Substitutions in a nanobody directed at a phage head completion protein

The target is a phage head completion protein from Streptomycetaceae.

Target sequence: MPRHFTDFVEVYRAEIVADAYTKKRDWDDAVKVWAGSASVQPASTTEADSQERETTDIHITVFLPPTANVDSTDRLVVDGITYEVRSEPRIWRQGSLAHIYLRARRVRR

Starting nanobody, numbered sequentially along the chain: QLQLVESGGGLVQAGGSMRLSCAASRNFDDFEMGWHRQAPGKQRELVAKIYSQYTDYADSVKGRFTISRDNTKNTVYLQMNSLKVEDTAVYYCAAFHPLSPRWYWGQGTQVTVSS

All structures, gains, losses and neutral effects described here are computational estimates rather than measurements.

Design 1. The starting nanobody, as the first parent, receives F31N in CDR1 and S100Y in CDR3. F31 rests against target D28, and the backbone of S100 hydrogen-bonds to target R75. The pair scores far below the parent and is dropped. No reliable binding geometry emerges, and the effects of the two substitutions cannot be separated.

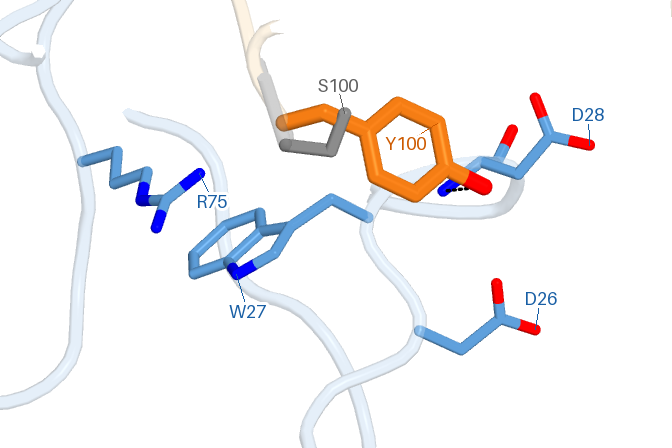
S100Y near target D26, W27, D28 and R75, with the old side chain in gray, the new one in orange and target residues in blue. These views use one predicted model apiece and draw its polar contacts as dashes; the text counts only contacts that most of the models share.

Design 2. D30K in CDR1 is combined with P98V in CDR3. D30 has no stable target contact, while the backbone of P98 hydrogen-bonds to target T82. The combination is computed to be favorable and becomes the parent. K30 lies against target Y12 and hydrogen-bonds to the backbone of target A30, and V98 keeps the backbone bond while meeting target V77. Binder Y51 now engages target E10, V77 and G80. The contacts of binder F31 and S100 lapse, and binder R102 is no longer near the like charge of target K24. Lysine plausibly suits the acidic target loop around D28 better than aspartate, and valine suits a nonpolar neighbor, but neither can be credited alone.

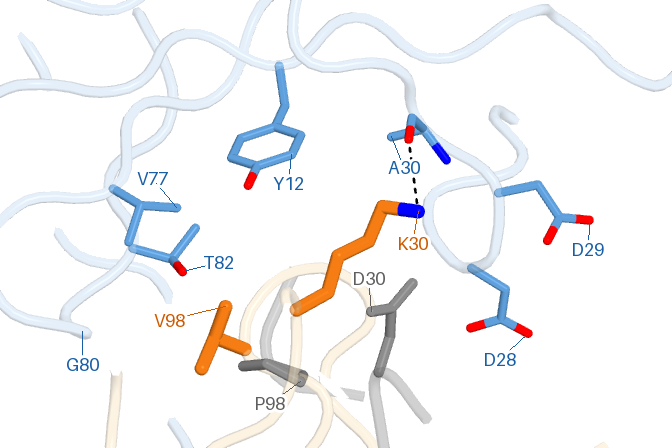
P98V and D30K with target Y12, D28, D29, A30, V77, G80 and T82.

Design 3. W103E replaces a CDR3 tryptophan that only grazes target R109. The design scores above the parent and is carried forward. E103 has no persistent contact in this model. Elsewhere, binder K30 gains a hydrogen bond to the backbone of target D28, and binder Y51 and L99 settle against target E10 and W27, respectively. Binder F96 and V98 lose packing, and binder K49 is no longer close to target R109. The gain may reflect these adjustments or a better charge balance near that arginine.

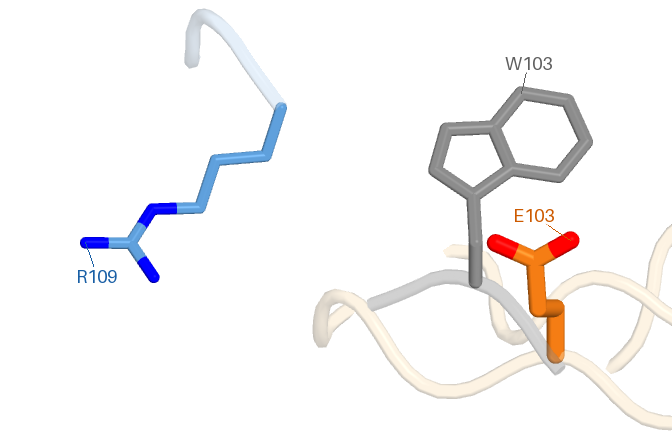
W103E beside target R109.

Design 4. Y51N alters the CDR2 tyrosine that hydrogen-bonds to target E10 and Y12 and lies across target E10, V77 and G80. It is computed to be strongly unfavorable, and the parent stands. The nanobody can no longer be placed with confidence. Asparagine can form hydrogen bonds, but is probably too short to reach the same partners or cover the same surface.

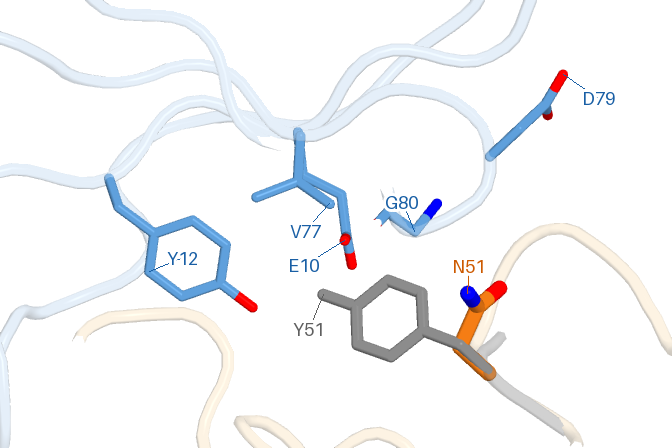
Y51N, laid onto the parent's pose, with target E10, Y12, V77, D79 and G80.

Design 5. In CDR3, H97Y replaces a histidine that sits against target D28 and hydrogen-bonds to its backbone. The result falls far below the parent, so H97 stays. The complex is poorly defined, possibly because the longer tyrosine cannot offer a hydrogen bond from the same place.

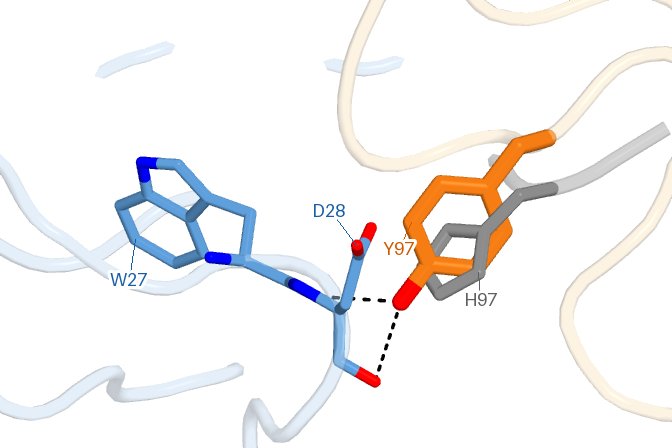
H97Y with target W27 and D28.

Design 6. S52Y in CDR2 accompanies L99I in CDR3. S52 has no steady partner, whereas L99 nestles among target Y12, W27 and R75 and bonds to the last through its backbone. Together they score far below the parent and are discarded. No dependable pose is found. Added bulk at 52 or branching nearer the backbone at 99 could each be responsible.

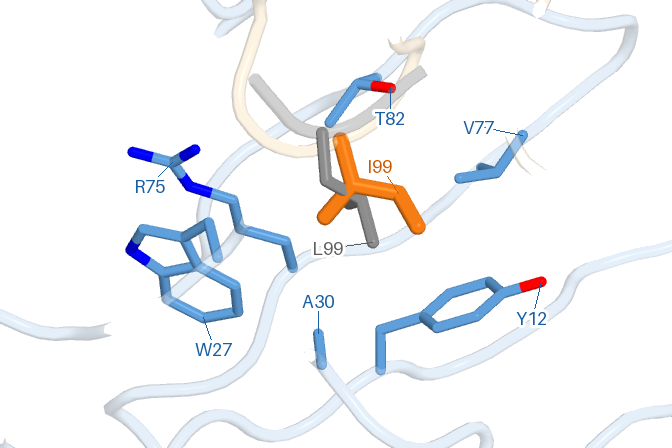
L99I among target Y12, W27, A30, R75, V77 and T82.

Design 7. Y51W exchanges the tyrosine that contacts target E10, Y12, V77 and G80 for another aromatic residue. The computed effect is strongly unfavorable, and Y51 is retained. The binding mode becomes uncertain. Aromatic character alone appears insufficient, since tryptophan is wider and lacks the hydroxyl.

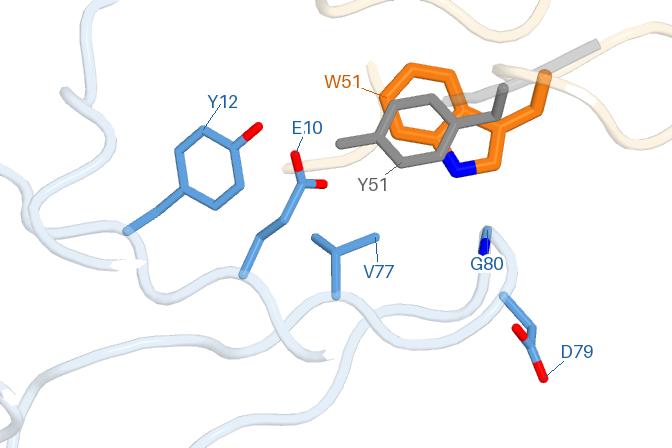
Y51W with target E10, Y12, V77, D79 and G80.

Design 8. Q53T in CDR2 is paired with L99A. Q53 makes no lasting contact, and L99 touches target Y12, W27 and R75. This design scores below the parent and is not kept. A99 preserves the backbone bond and the contact with target Y12 but gives up the other packing. The pose shifts: binder K30 trades its earlier contacts for a salt bridge to target D29, and binder R26 pairs with target D26. The new ion pairs apparently do not repay the losses, although the role of L99A is not isolated.

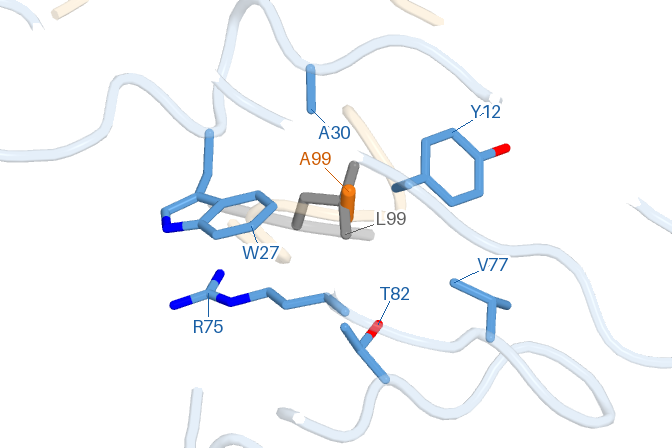
L99A among target Y12, W27, A30, R75, V77 and T82.

Design 9. E32L removes a CDR1 glutamate that forms a salt bridge with target R109 in the starting nanobody but has no stable contact in the parent. The substitution is computed to be favorable and is adopted. L32 has no stable target contact either, so the contacts do not explain the gain.

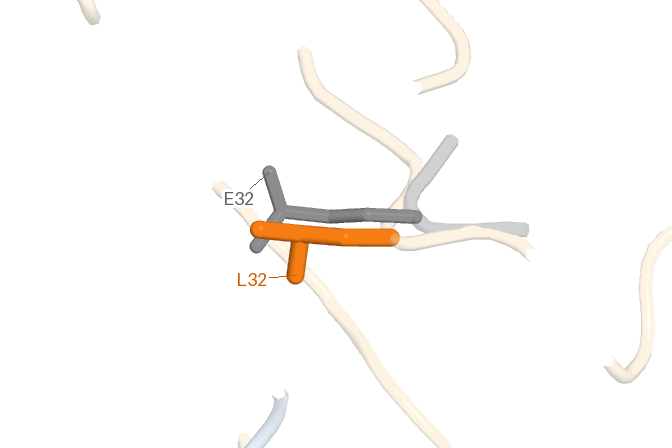
E32L, with no target residue close enough to be drawn.

Design 10. S52T adds a methyl group to a serine that now brushes target F8 and E10. It scores about level with the parent, which is kept. T52 only skims target E10, consistent with a peripheral position. A new bond from the backbone of binder R102 to target R109 brings no evident benefit.

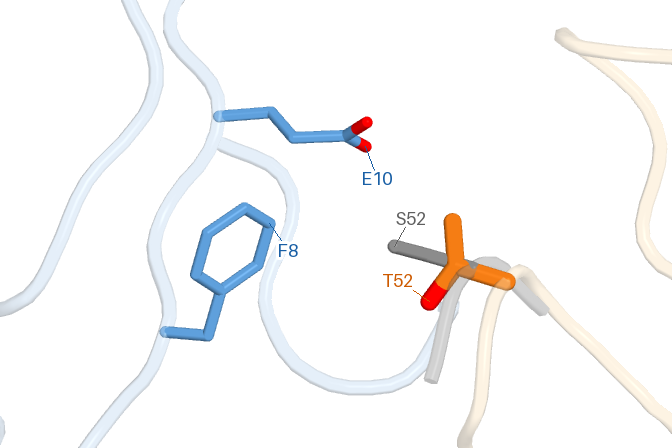
S52T beside target F8 and E10.

Design 11. Y54F removes the hydroxyl from a CDR2 tyrosine resting on target D79. The change is computed to be neutral and is not adopted. F54 makes the same contact, suggesting that the ring suffices.

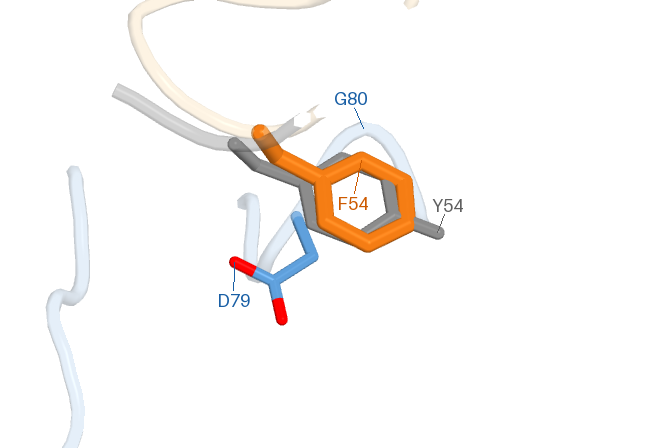
Y54F with target D79 and G80.

Design 12. L99P replaces the leucine that contacts target Y12 and W27 and forms a backbone hydrogen bond to target R75. It scores far below the parent and is set aside. No convincing complex is predicted. Proline lacks an amide hydrogen and restricts the backbone, so it may disturb both bonding and packing.

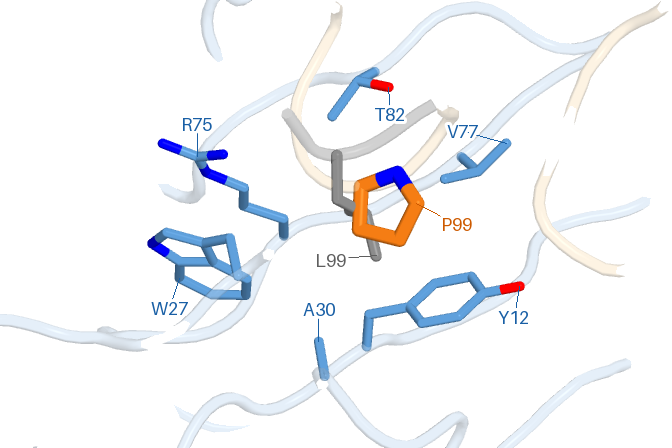
L99P among target Y12, W27, A30, R75, V77 and T82.

Design 13. H97R places arginine where histidine touches target D28 and bonds to its backbone. The outcome is computed to be strongly unfavorable, leaving the parent unchanged. R97 nevertheless keeps those contacts and adds a salt bridge to target D28 and a backbone bond to target R109. However, binder K30 and Y51 lose hydrogen bonds to target D28 and Y12, respectively, and binder L99 leaves target W27. Accommodating the longer side chain seems to cost more across the interface than it gains locally.

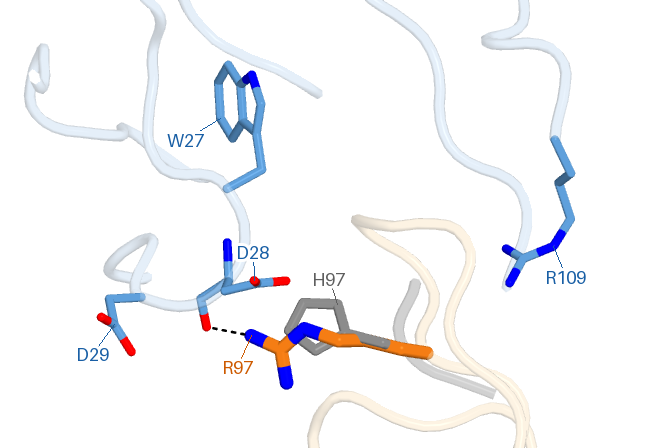
H97R with target W27, D28, D29 and R109.

Design 14. R102K changes a CDR3 arginine that lies against target D28 in a salt bridge. The design scores on a par with the parent, and R102 remains. K102 retains these interactions and adds a backbone bond to target R109, so either positive side chain appears adequate.

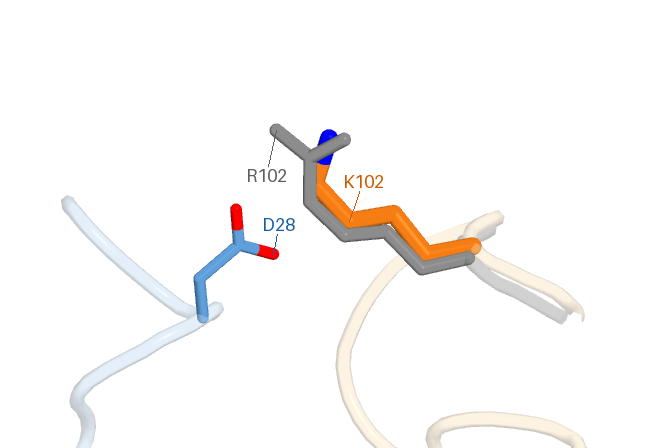
R102K beside target D28.

Design 15. V98D replaces the valine that touches target V77 and bonds through its backbone to target T82. Scoring far below the parent, it is dropped. Its placement on the target is unreliable, probably because a carboxylate is costly to bury against a nonpolar side chain.

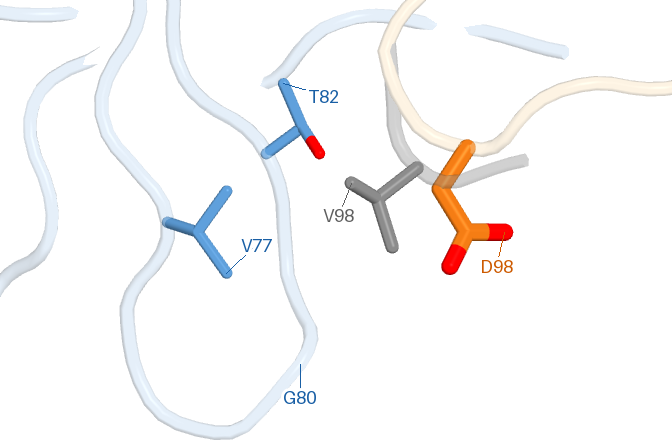
V98D with target V77, G80 and T82.

Design 16. K30N alters the lysine that runs along target Y12 and hydrogen-bonds to the backbone of target D28 and A30. It is computed to be unfavorable, and K30 is kept. N30 forms only a hydrogen bond to target Y12, which suggests that the length of lysine is needed to reach the loop.

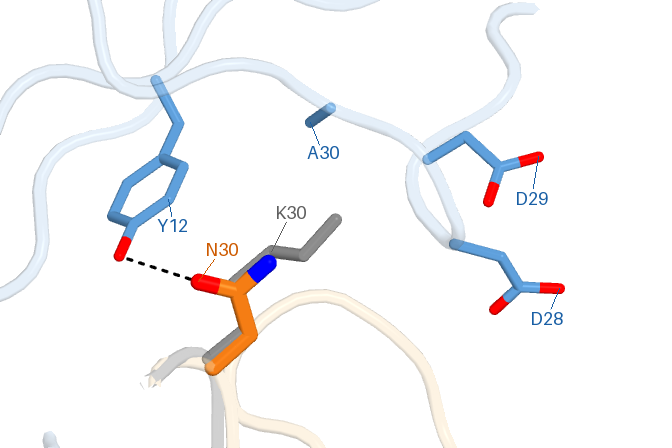
K30N with target Y12, D28, D29 and A30.

Design 17. S100H replaces a serine that, in this parent, hydrogen-bonds to target D28. The design scores far below the parent and is not retained. H100 makes only glancing contact with that aspartate, and binder R102 loses its packing against it. A ring may crowd a site that suits a small polar group.

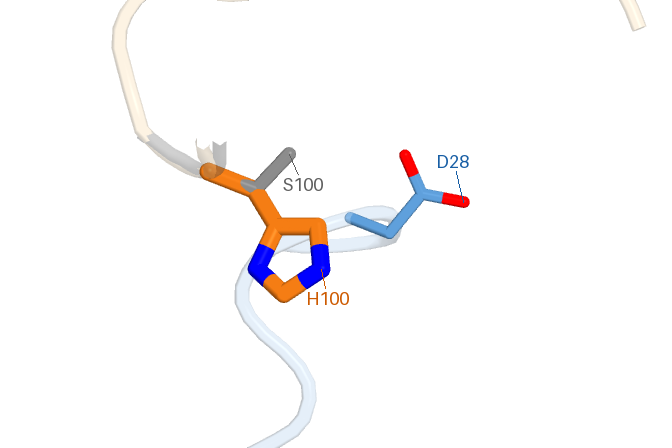
S100H beside target D28.

Design 18. S52A removes the hydroxyl of the serine lightly touching target F8 and E10. The computed effect is neutral, and the parent stands. A52 has no steady contact, implying that those light contacts contribute little.

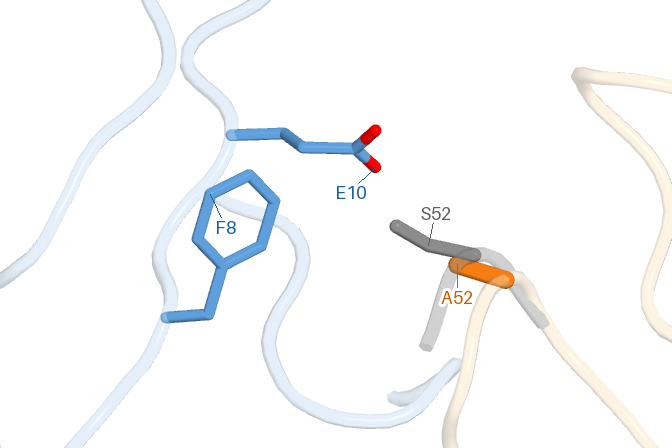
S52A with target F8 and E10.

Design 19. Y51T puts threonine in place of the tyrosine spanning target E10, Y12, V77 and G80. It is computed to be strongly unfavorable and is discarded. No well-defined pose results. A hydroxyl apparently cannot serve here without the ring that positions it and supplies packing.

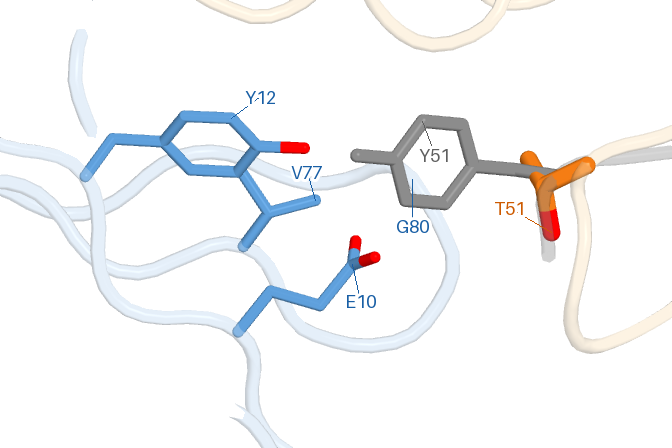
Y51T with target E10, Y12, V77 and G80.

The best design overall is design 9, which carries D30K, E32L, P98V and W103E. It scores far above the starting nanobody, and its interface is predicted with confidence.

Final sequence: QLQLVESGGGLVQAGGSMRLSCAASRNFDKFLMGWHRQAPGKQRELVAKIYSQYTDYADSVKGRFTISRDNTKNTVYLQMNSLKVEDTAVYYCAAFHVLSPREYWGQGTQVTVSS

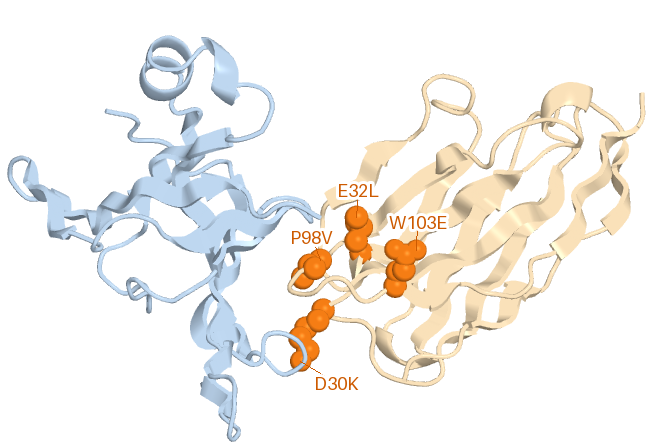
The final complex, with the target in pale blue, the nanobody in pale orange and side chains that differ from the start as orange spheres.

The predictions favor a binder that covers the target strands bearing E10, Y12, R75, V77 and T82 while holding the target loop from W27 to A30. On the strands, they favor tyrosine at binder position 51, where asparagine, threonine and tryptophan all fare far worse. Beside it, they favor a nonpolar valine at 98 and leucine at 99, both of which combine packing with backbone hydrogen bonds. At the loop, the preferred binder residues are a long lysine at 30, histidine at 97, a small serine at 100 and either arginine or lysine at 102, all converging on target D28.

Binder E103 is also favored and forms a salt bridge with target R109 in the final model, while L32 is favored without an evident contact. The edge is more permissive, accepting serine, threonine or alanine at binder position 52 and tyrosine or phenylalanine at 54. The predictions argue against larger side chains at 97 or 100, aspartate at 98, proline at 99, and new salt bridges that come at the expense of existing packing and hydrogen bonds.